The target is an ABM domain-containing protein from Bacteroidota.

Target sequence: MVIEYIRYQVELSGREAFLAAYTQAAAQLDASPYCLTYQLSECLEEAGQFILRIEWTSAGEHLDGFRKSDLFPAFFAHVKGFFTSIQEMRHYQFIPLHGKKEPAA

Starting binder: GKVDVSNPKILKDFLERELKEVSRIIGSSAGYELFKKSSSPEGFVALLKKEAAKFLAGEFPTDPAFYIGLAAAIVLKRLEEAQAQ

Modelled complex:
């Protein structure tokens, strides 16, 4: 398992379009057997900065499985207009240091 | 500041700086390595335009082609911004 982080800096005038694009592209991530999870977050300290976190089954299955699949052309078409807004795009090895607590009701 | 791209030295320095930065951003030096082999900054801008167009059309048959196209699209956008008011 690897984690991909993509950080974007989106002009505020494009914020709604960015969110709509990834809402549509999520369908292709949902359909991929190689995408385990995805999460999009916006920076509280800097409006318009987003980080997308994607867990892939492996780097090879991301690059050869998803990117070369029939799912990728539609995914790419949804989000390619924001690729010039990328500020970081890296793969990270998962380190098995994690925990989860349920929030109080 | 504005970039005076009619000056080949200024254009070359801009391209080198931005391609090095983009290499750090996208985790691939493929675009920067291609630039280091170029002999003409103006000729390299023409190459970037070609690669960015292929990238936006979804034409990247190899991983280096994907990263070259992505770097080209980013650097061309930054060049346009640096030339604009």
């Amino acid at each position: 398992m690897v984690i991909e982080y993509i950080r974007y800096q989106v002009e505020l005038s494009g914020r709604e379009a960015f969110l709509a694009a990834y809402t549509q592209a999520a369908a292709q991530l949902d359909a991929s057997p190689y995408c385990l999870t995805y999460q999009l977050s916006e920076c509280l300290e800097e409006a318009g900065q987003f980080i997308l976190r994607i867990e892939w089954t492996s780097a090879g299955e991301h690059l050869d499985g998803f990117r070369k699949s029939d799912l990728f052309p539609a995914f790419f078409a949804h989000v390619k207009g924001f690729f010039t807004s990328i500020q970081e795009m890296r793969h990270y090895q998962f380190i098995p240091l994690h925990g989860k607590k349920e929030p109080a009701a | 500041g504005k970039v005076d791209v009619s000056n080949p030295k200024i254009l070359k320095d801009f391209l080198e700086r931005e391609l090095k930065e983009v290499s750090r951003i996208i985790g691939s030096s493929a675009g920067y390595e291609l630039f280091k082999k170029s002999s003409s900054p103006e000729g390299f801008v023409a190459l970037l335009k070609k690669e960015a167009a292929k990238f936006l059309a979804g034409e990247f048959p190899t991983d280096p082609a994907f990263y070259i196209g992505l770097a080209a699209a980013i650097v061309l956008k930054r060049l346009e911004e640096a030339q604009a008011q």

Every structure and binding effect here is predicted by computation rather than measured.

How does predicted affinity change with the binder replacements I26S and D63E?

Result: It holds about steady. Position 26, in the first helix, only grazes target M89 and R90 with either side chain. In the fourth helix, E63 gives up the salt bridge that D63 makes with target R67, which suggests the bridge may be dispensable. The starting binder remains the baseline.

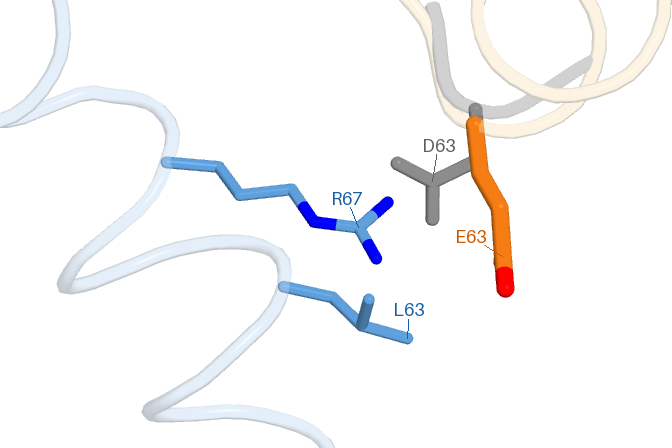
D63E beside target L63 and R67, with the old side chain gray, the new one orange and target residues blue. Dashes in these pictures mark polar contacts in a single prediction; only those that persist from model to model count as bonds in the text.

How does G58P alter the modelled interaction?

Result: The interaction is greatly diminished. The binder's loop residue G58 only brushes target F76, and proline keeps no stable contact. So small a loss hardly explains the result; rigid proline may forbid a backbone shape that glycine allows.

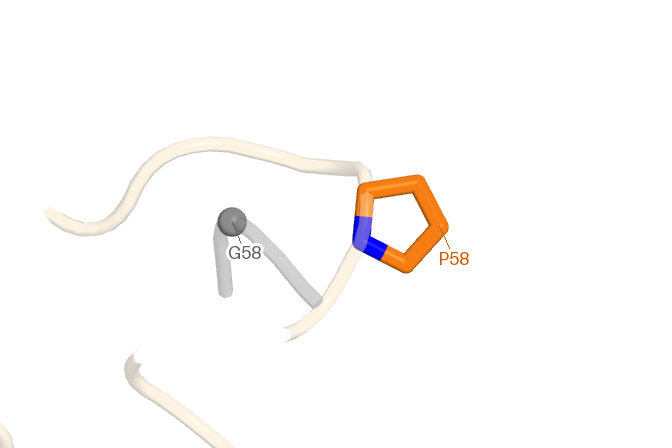
G58P, with the old binder laid onto the new pose and no target residue close enough to draw.

Does F66H cost us anything in predicted binding?

Result: Yes, a great deal. In the fourth helix, histidine still lies against target R67, as phenylalanine does, and even adds a hydrogen bond to it. But binder L56 loses its backbone hydrogen bond to target K80, and binder F60 leaves target F76. The smaller, more polar ring may seat the binder less well.

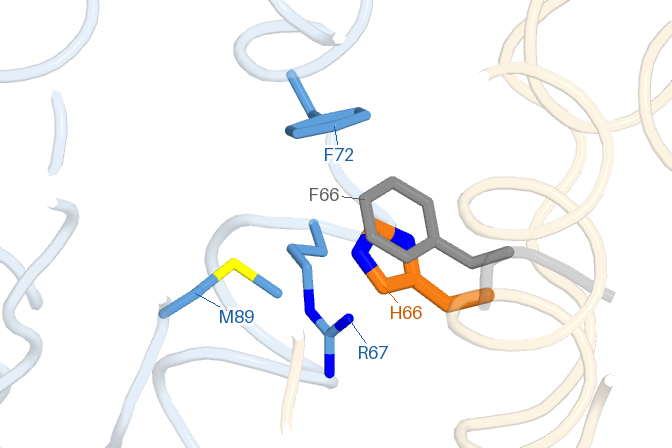
F66H with target R67, F72 and M89.

Is F55V worth synthesizing if the goal is tighter binding?

Result: No, it is predicted to bind worse. From the binder's third helix, F55 rests against both F76 and F83 of the target, while valine reaches only F76. Spanning this aromatic patch seems to take a large side chain.

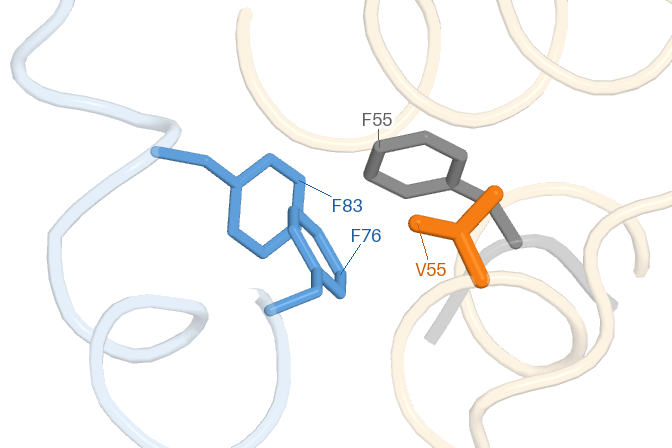
F55V with target F76 and F83.

If we introduce D63I and K77N, does predicted binding go down?

Result: Yes, it drops. Binder position 63 trades its salt bridge with target R67 for nonpolar contact with target L63. Farther along the fourth helix, N77 still touches target T84, as lysine does. Either replacement could be responsible.

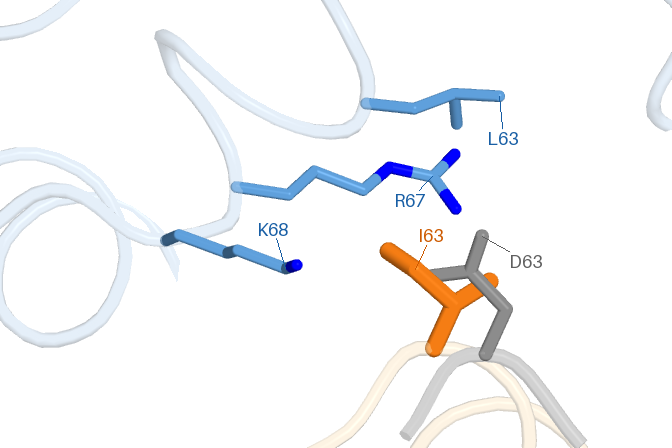
D63I with target L63, R67 and K68.

L56I would impair predicted recognition of the target. True?

Result: Not true; recognition stays about steady. This third-helix residue hydrogen-bonds to target K80 through the backbone, and the bond survives the switch to isoleucine. With no gain, the baseline stays as it is.

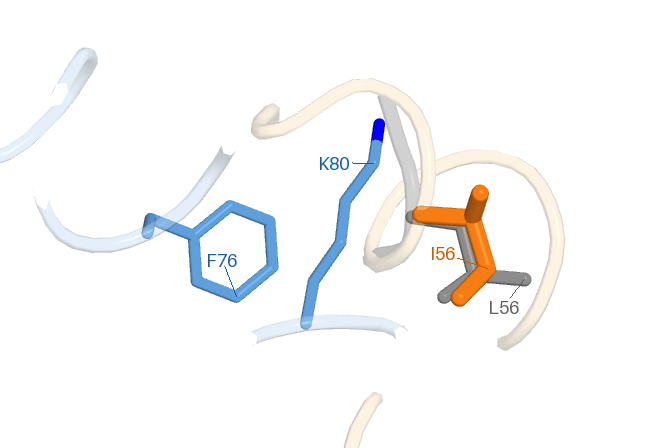
L56I with target F76 and K80.

What happens to predicted affinity with I26L and D63E?

Result: It changes little. Binder L26 settles against target M89, which isoleucine only skims, but binder Y67 loses its own contact with M89, so the two may cancel. E63 again drops the salt bridge to target R67 with no evident penalty.

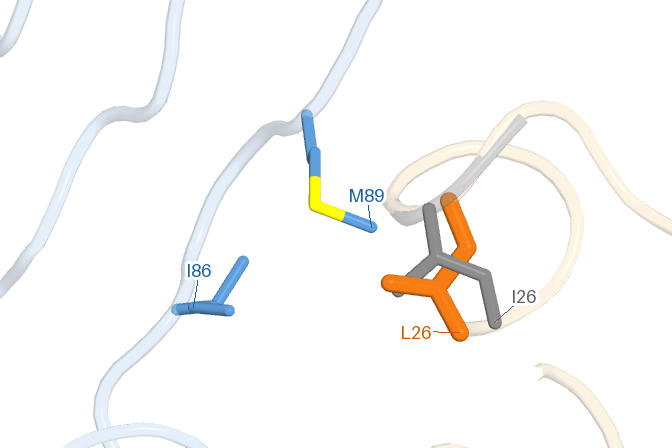
I26L with target I86 and M89.

What does F55D do to the modelled interaction?

Result: It weakens it sharply. Aspartate holds neither target F76 nor F83, and binder F60 also comes away from target F72. A short, charged side chain is probably a poor partner for aromatic rings, and it fares worse than valine, which at least stays nonpolar.

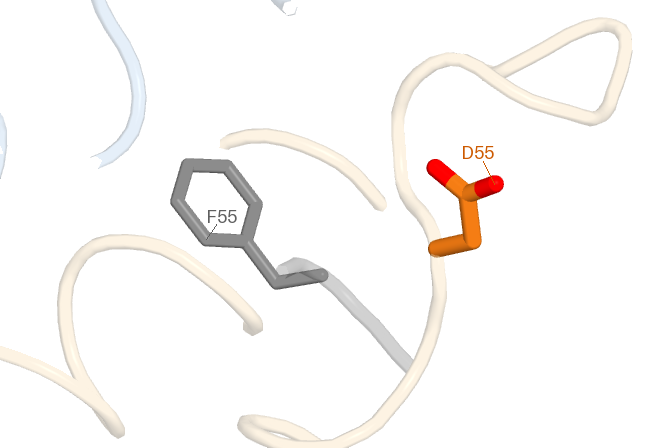
F55D, with the old binder laid onto the new pose and no target residue within drawing range.

Is there a predicted cost to F66I?

Result: Yes, a large one. Isoleucine keeps the contact with target R67 and adds target F72, while binder Y67 slips off target M89. The contacts alone don't account for a loss this size. A branched side chain may be a poor stand-in for a flat ring against arginine.

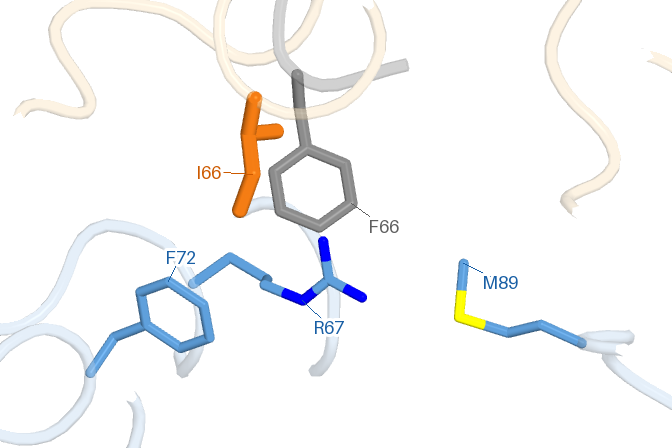
F66I with target R67, F72 and M89.

Is a variant with I25V and F60W worth making for tighter binding?

Result: No, it is expected to bind worse. In the first helix, V25 keeps isoleucine's contacts with target I86 and Q87 and its backbone hydrogen bond to M89. In the binder's loop, W60 lies against target F72 and F76, just as phenylalanine does. The contacts offer no explanation, and neither replacement can be singled out.

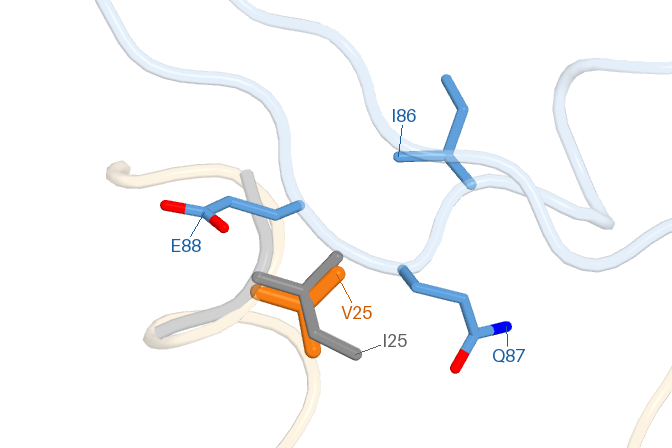
I25V with target I86, Q87 and E88.

Does predicted binding go down with L70R?

Result: Yes, steeply. L70 extends from the binder's fourth helix onto target F83 and M89. With arginine there, no reliable bound arrangement emerges, so its contacts can't be described. Forcing a long, charged side chain into this greasy spot is the likely problem.

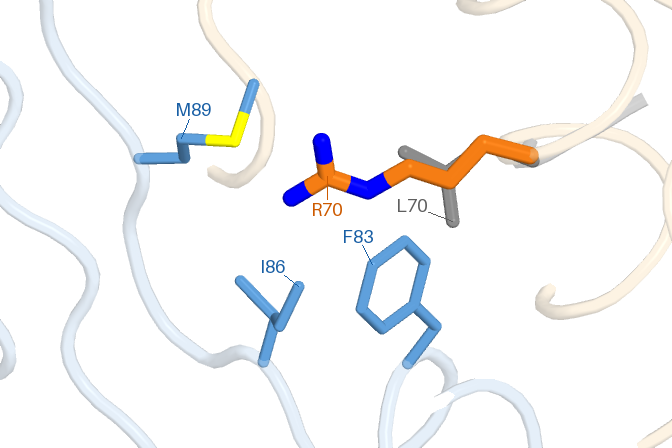
L70R with target F83, I86 and M89.

True or false: F66L would impair predicted recognition?

Result: True, though less severely than histidine or isoleucine. Leucine still touches target R67, so simply reaching that residue is not enough. Taken together, these variants suggest that binder position 66 needs a side chain that is both aromatic and nonpolar.

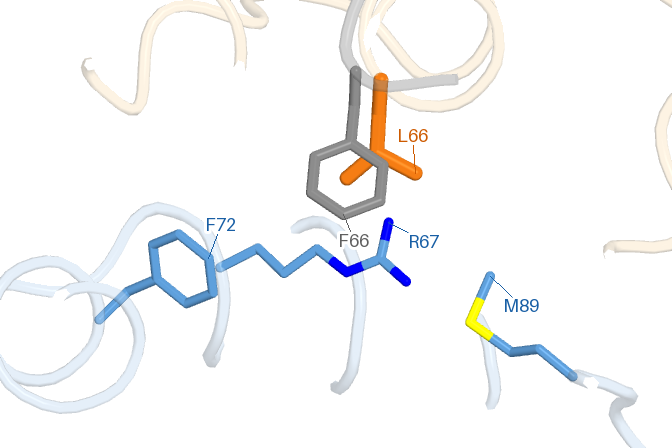
F66L with target R67, F72 and M89.

How does predicted affinity respond to F35Y and L56M?

Result: It rises, and this variant becomes the baseline. Position 35, in the binder's second helix, has no lasting target contact before or after. M56 keeps the backbone hydrogen bond to target K80 and now also packs against that lysine, which neither leucine nor isoleucine does. That is a plausible source of the gain, but F35Y could contribute indirectly. Binder D63 also ends up near the like-charged target D64.

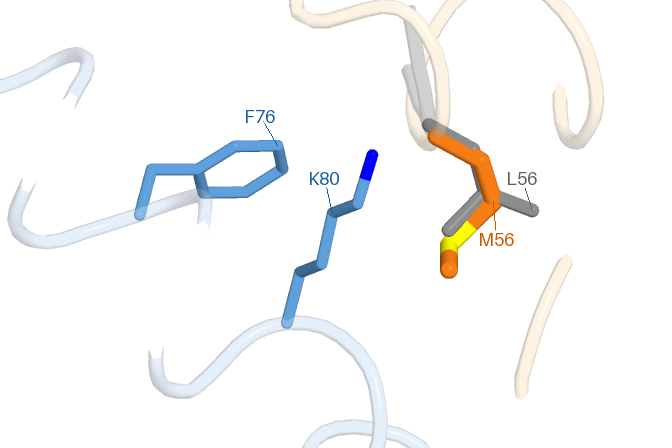
L56M with target F76 and K80.

How do F55S and L70A alter the modelled interaction?

Result: It is much diminished. Binder S55 only grazes target F76 and F83, while A70 keeps F83 but no longer reaches M89. Binder I25 also loses target I86. Shrinking both side chains probably leaves the hydrophobic patch underfilled, despite new contacts from binder I26 and F66, though the blame can't be divided between the two replacements.

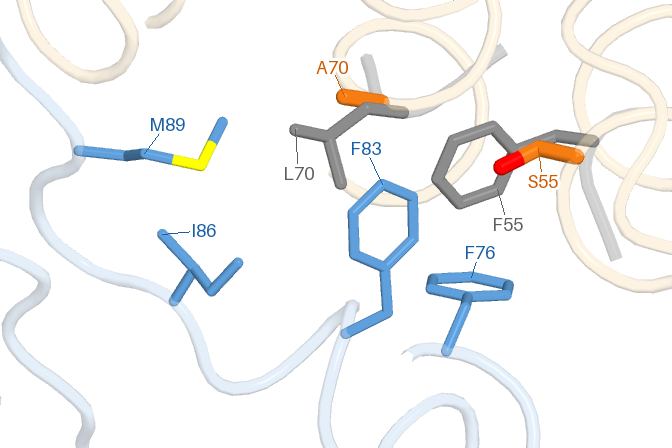
L70A and F55S with target F76, F83, I86 and M89.

Does D63N cost us any predicted binding?

Result: No, it gains, and N63 joins the baseline. Binder D63 forms a salt bridge with target R67 but also sits near the negative target D64. Neutral asparagine gives up the bridge and turns that likely repulsion into a hydrogen bond with D64. This reading fits the other variants, since glutamate keeps the charge and isoleucine has no polar group to offer. Elsewhere, binder F66 gains target F72, and binder R24 loses its backbone hydrogen bond to target R90.

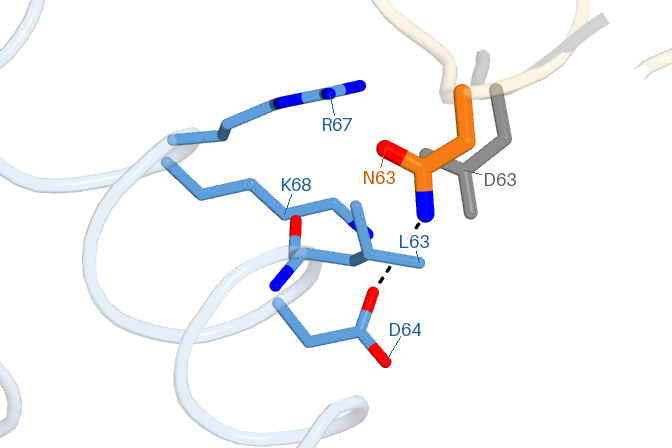
D63N with target L63, D64, R67 and K68.

Is A73I worth synthesizing for tighter binding?

Result: Yes, it is predicted to bind better, and it is carried forward. In the binder's fourth helix, alanine hardly reaches target T84, whereas isoleucine sits against both T84 and F83. The larger side chain appears to fill spare room at the edge of the hydrophobic patch. Binder R24 also regains its backbone hydrogen bond to target R90.

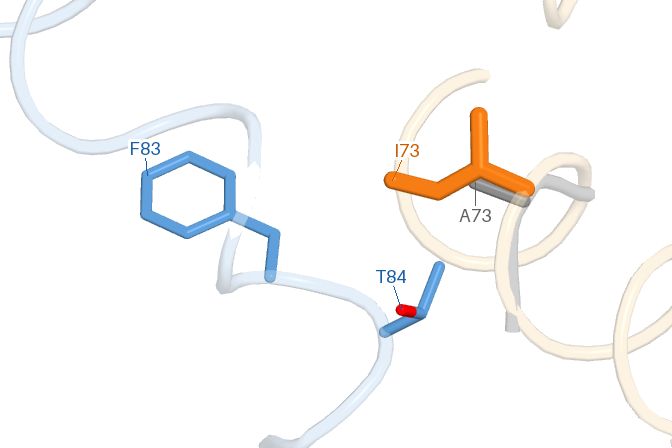
A73I with target F83 and T84.

If we introduce F60T, does predicted binding go down?

Result: No, it holds about steady, and the baseline keeps F60. Threonine loses the ring's contacts with target F72 and F76, and binder N63 loses its hydrogen bond to target D64. However, neighboring binder P61 picks up F72 and a backbone hydrogen bond to target R67, and binder I25 gains one to target R90. These new contacts may make up the difference.

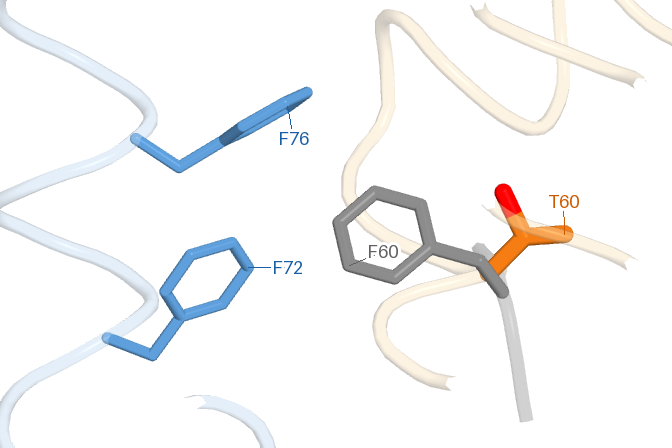
F60T with target F72 and F76.

The best design overall carries F35Y, L56M, D63N and A73I. It has a confidently modelled interface and is predicted to bind far better than the starting binder.

Final binder: GKVDVSNPKILKDFLERELKEVSRIIGSSAGYELYKKSSSPEGFVALLKKEAAKFMAGEFPTNPAFYIGLAAIIVLKRLEEAQAQ

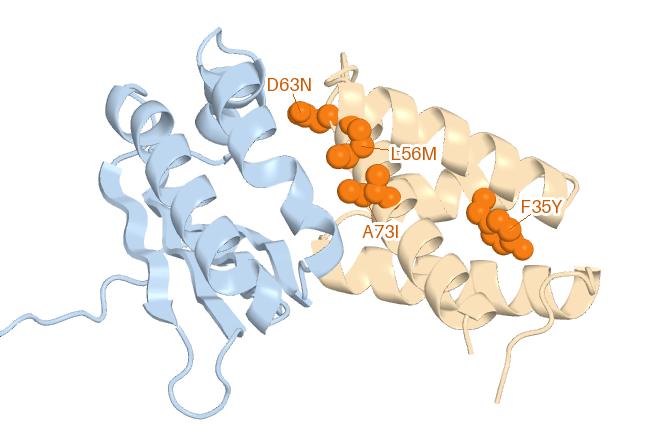
The final complex, with the target pale blue, the binder pale orange and side chains that differ from the start as orange spheres.

For this target, the predictions favor thorough nonpolar coverage of F76, F83 and M89. On the binder, that means a large aromatic at 55, leucine at 70 and a bulkier hydrophobe such as isoleucine at 73. Binder position 66 does best with phenylalanine against target R67, and position 63 with a neutral hydrogen-bonding side chain beside target D64. Methionine at 56 against target K80 looks useful, though it is only tested alongside F35Y. The binder's R24 and I25 hold the target's strand at R90 and M89 through backbone hydrogen bonds, while positions 26 and 60 show some tolerance for change.

The predictions argue against charged side chains at binder positions 55 and 70, against shrinking F55 alone or together with L70, against histidine or aliphatic replacements for F66, and against proline in place of G58.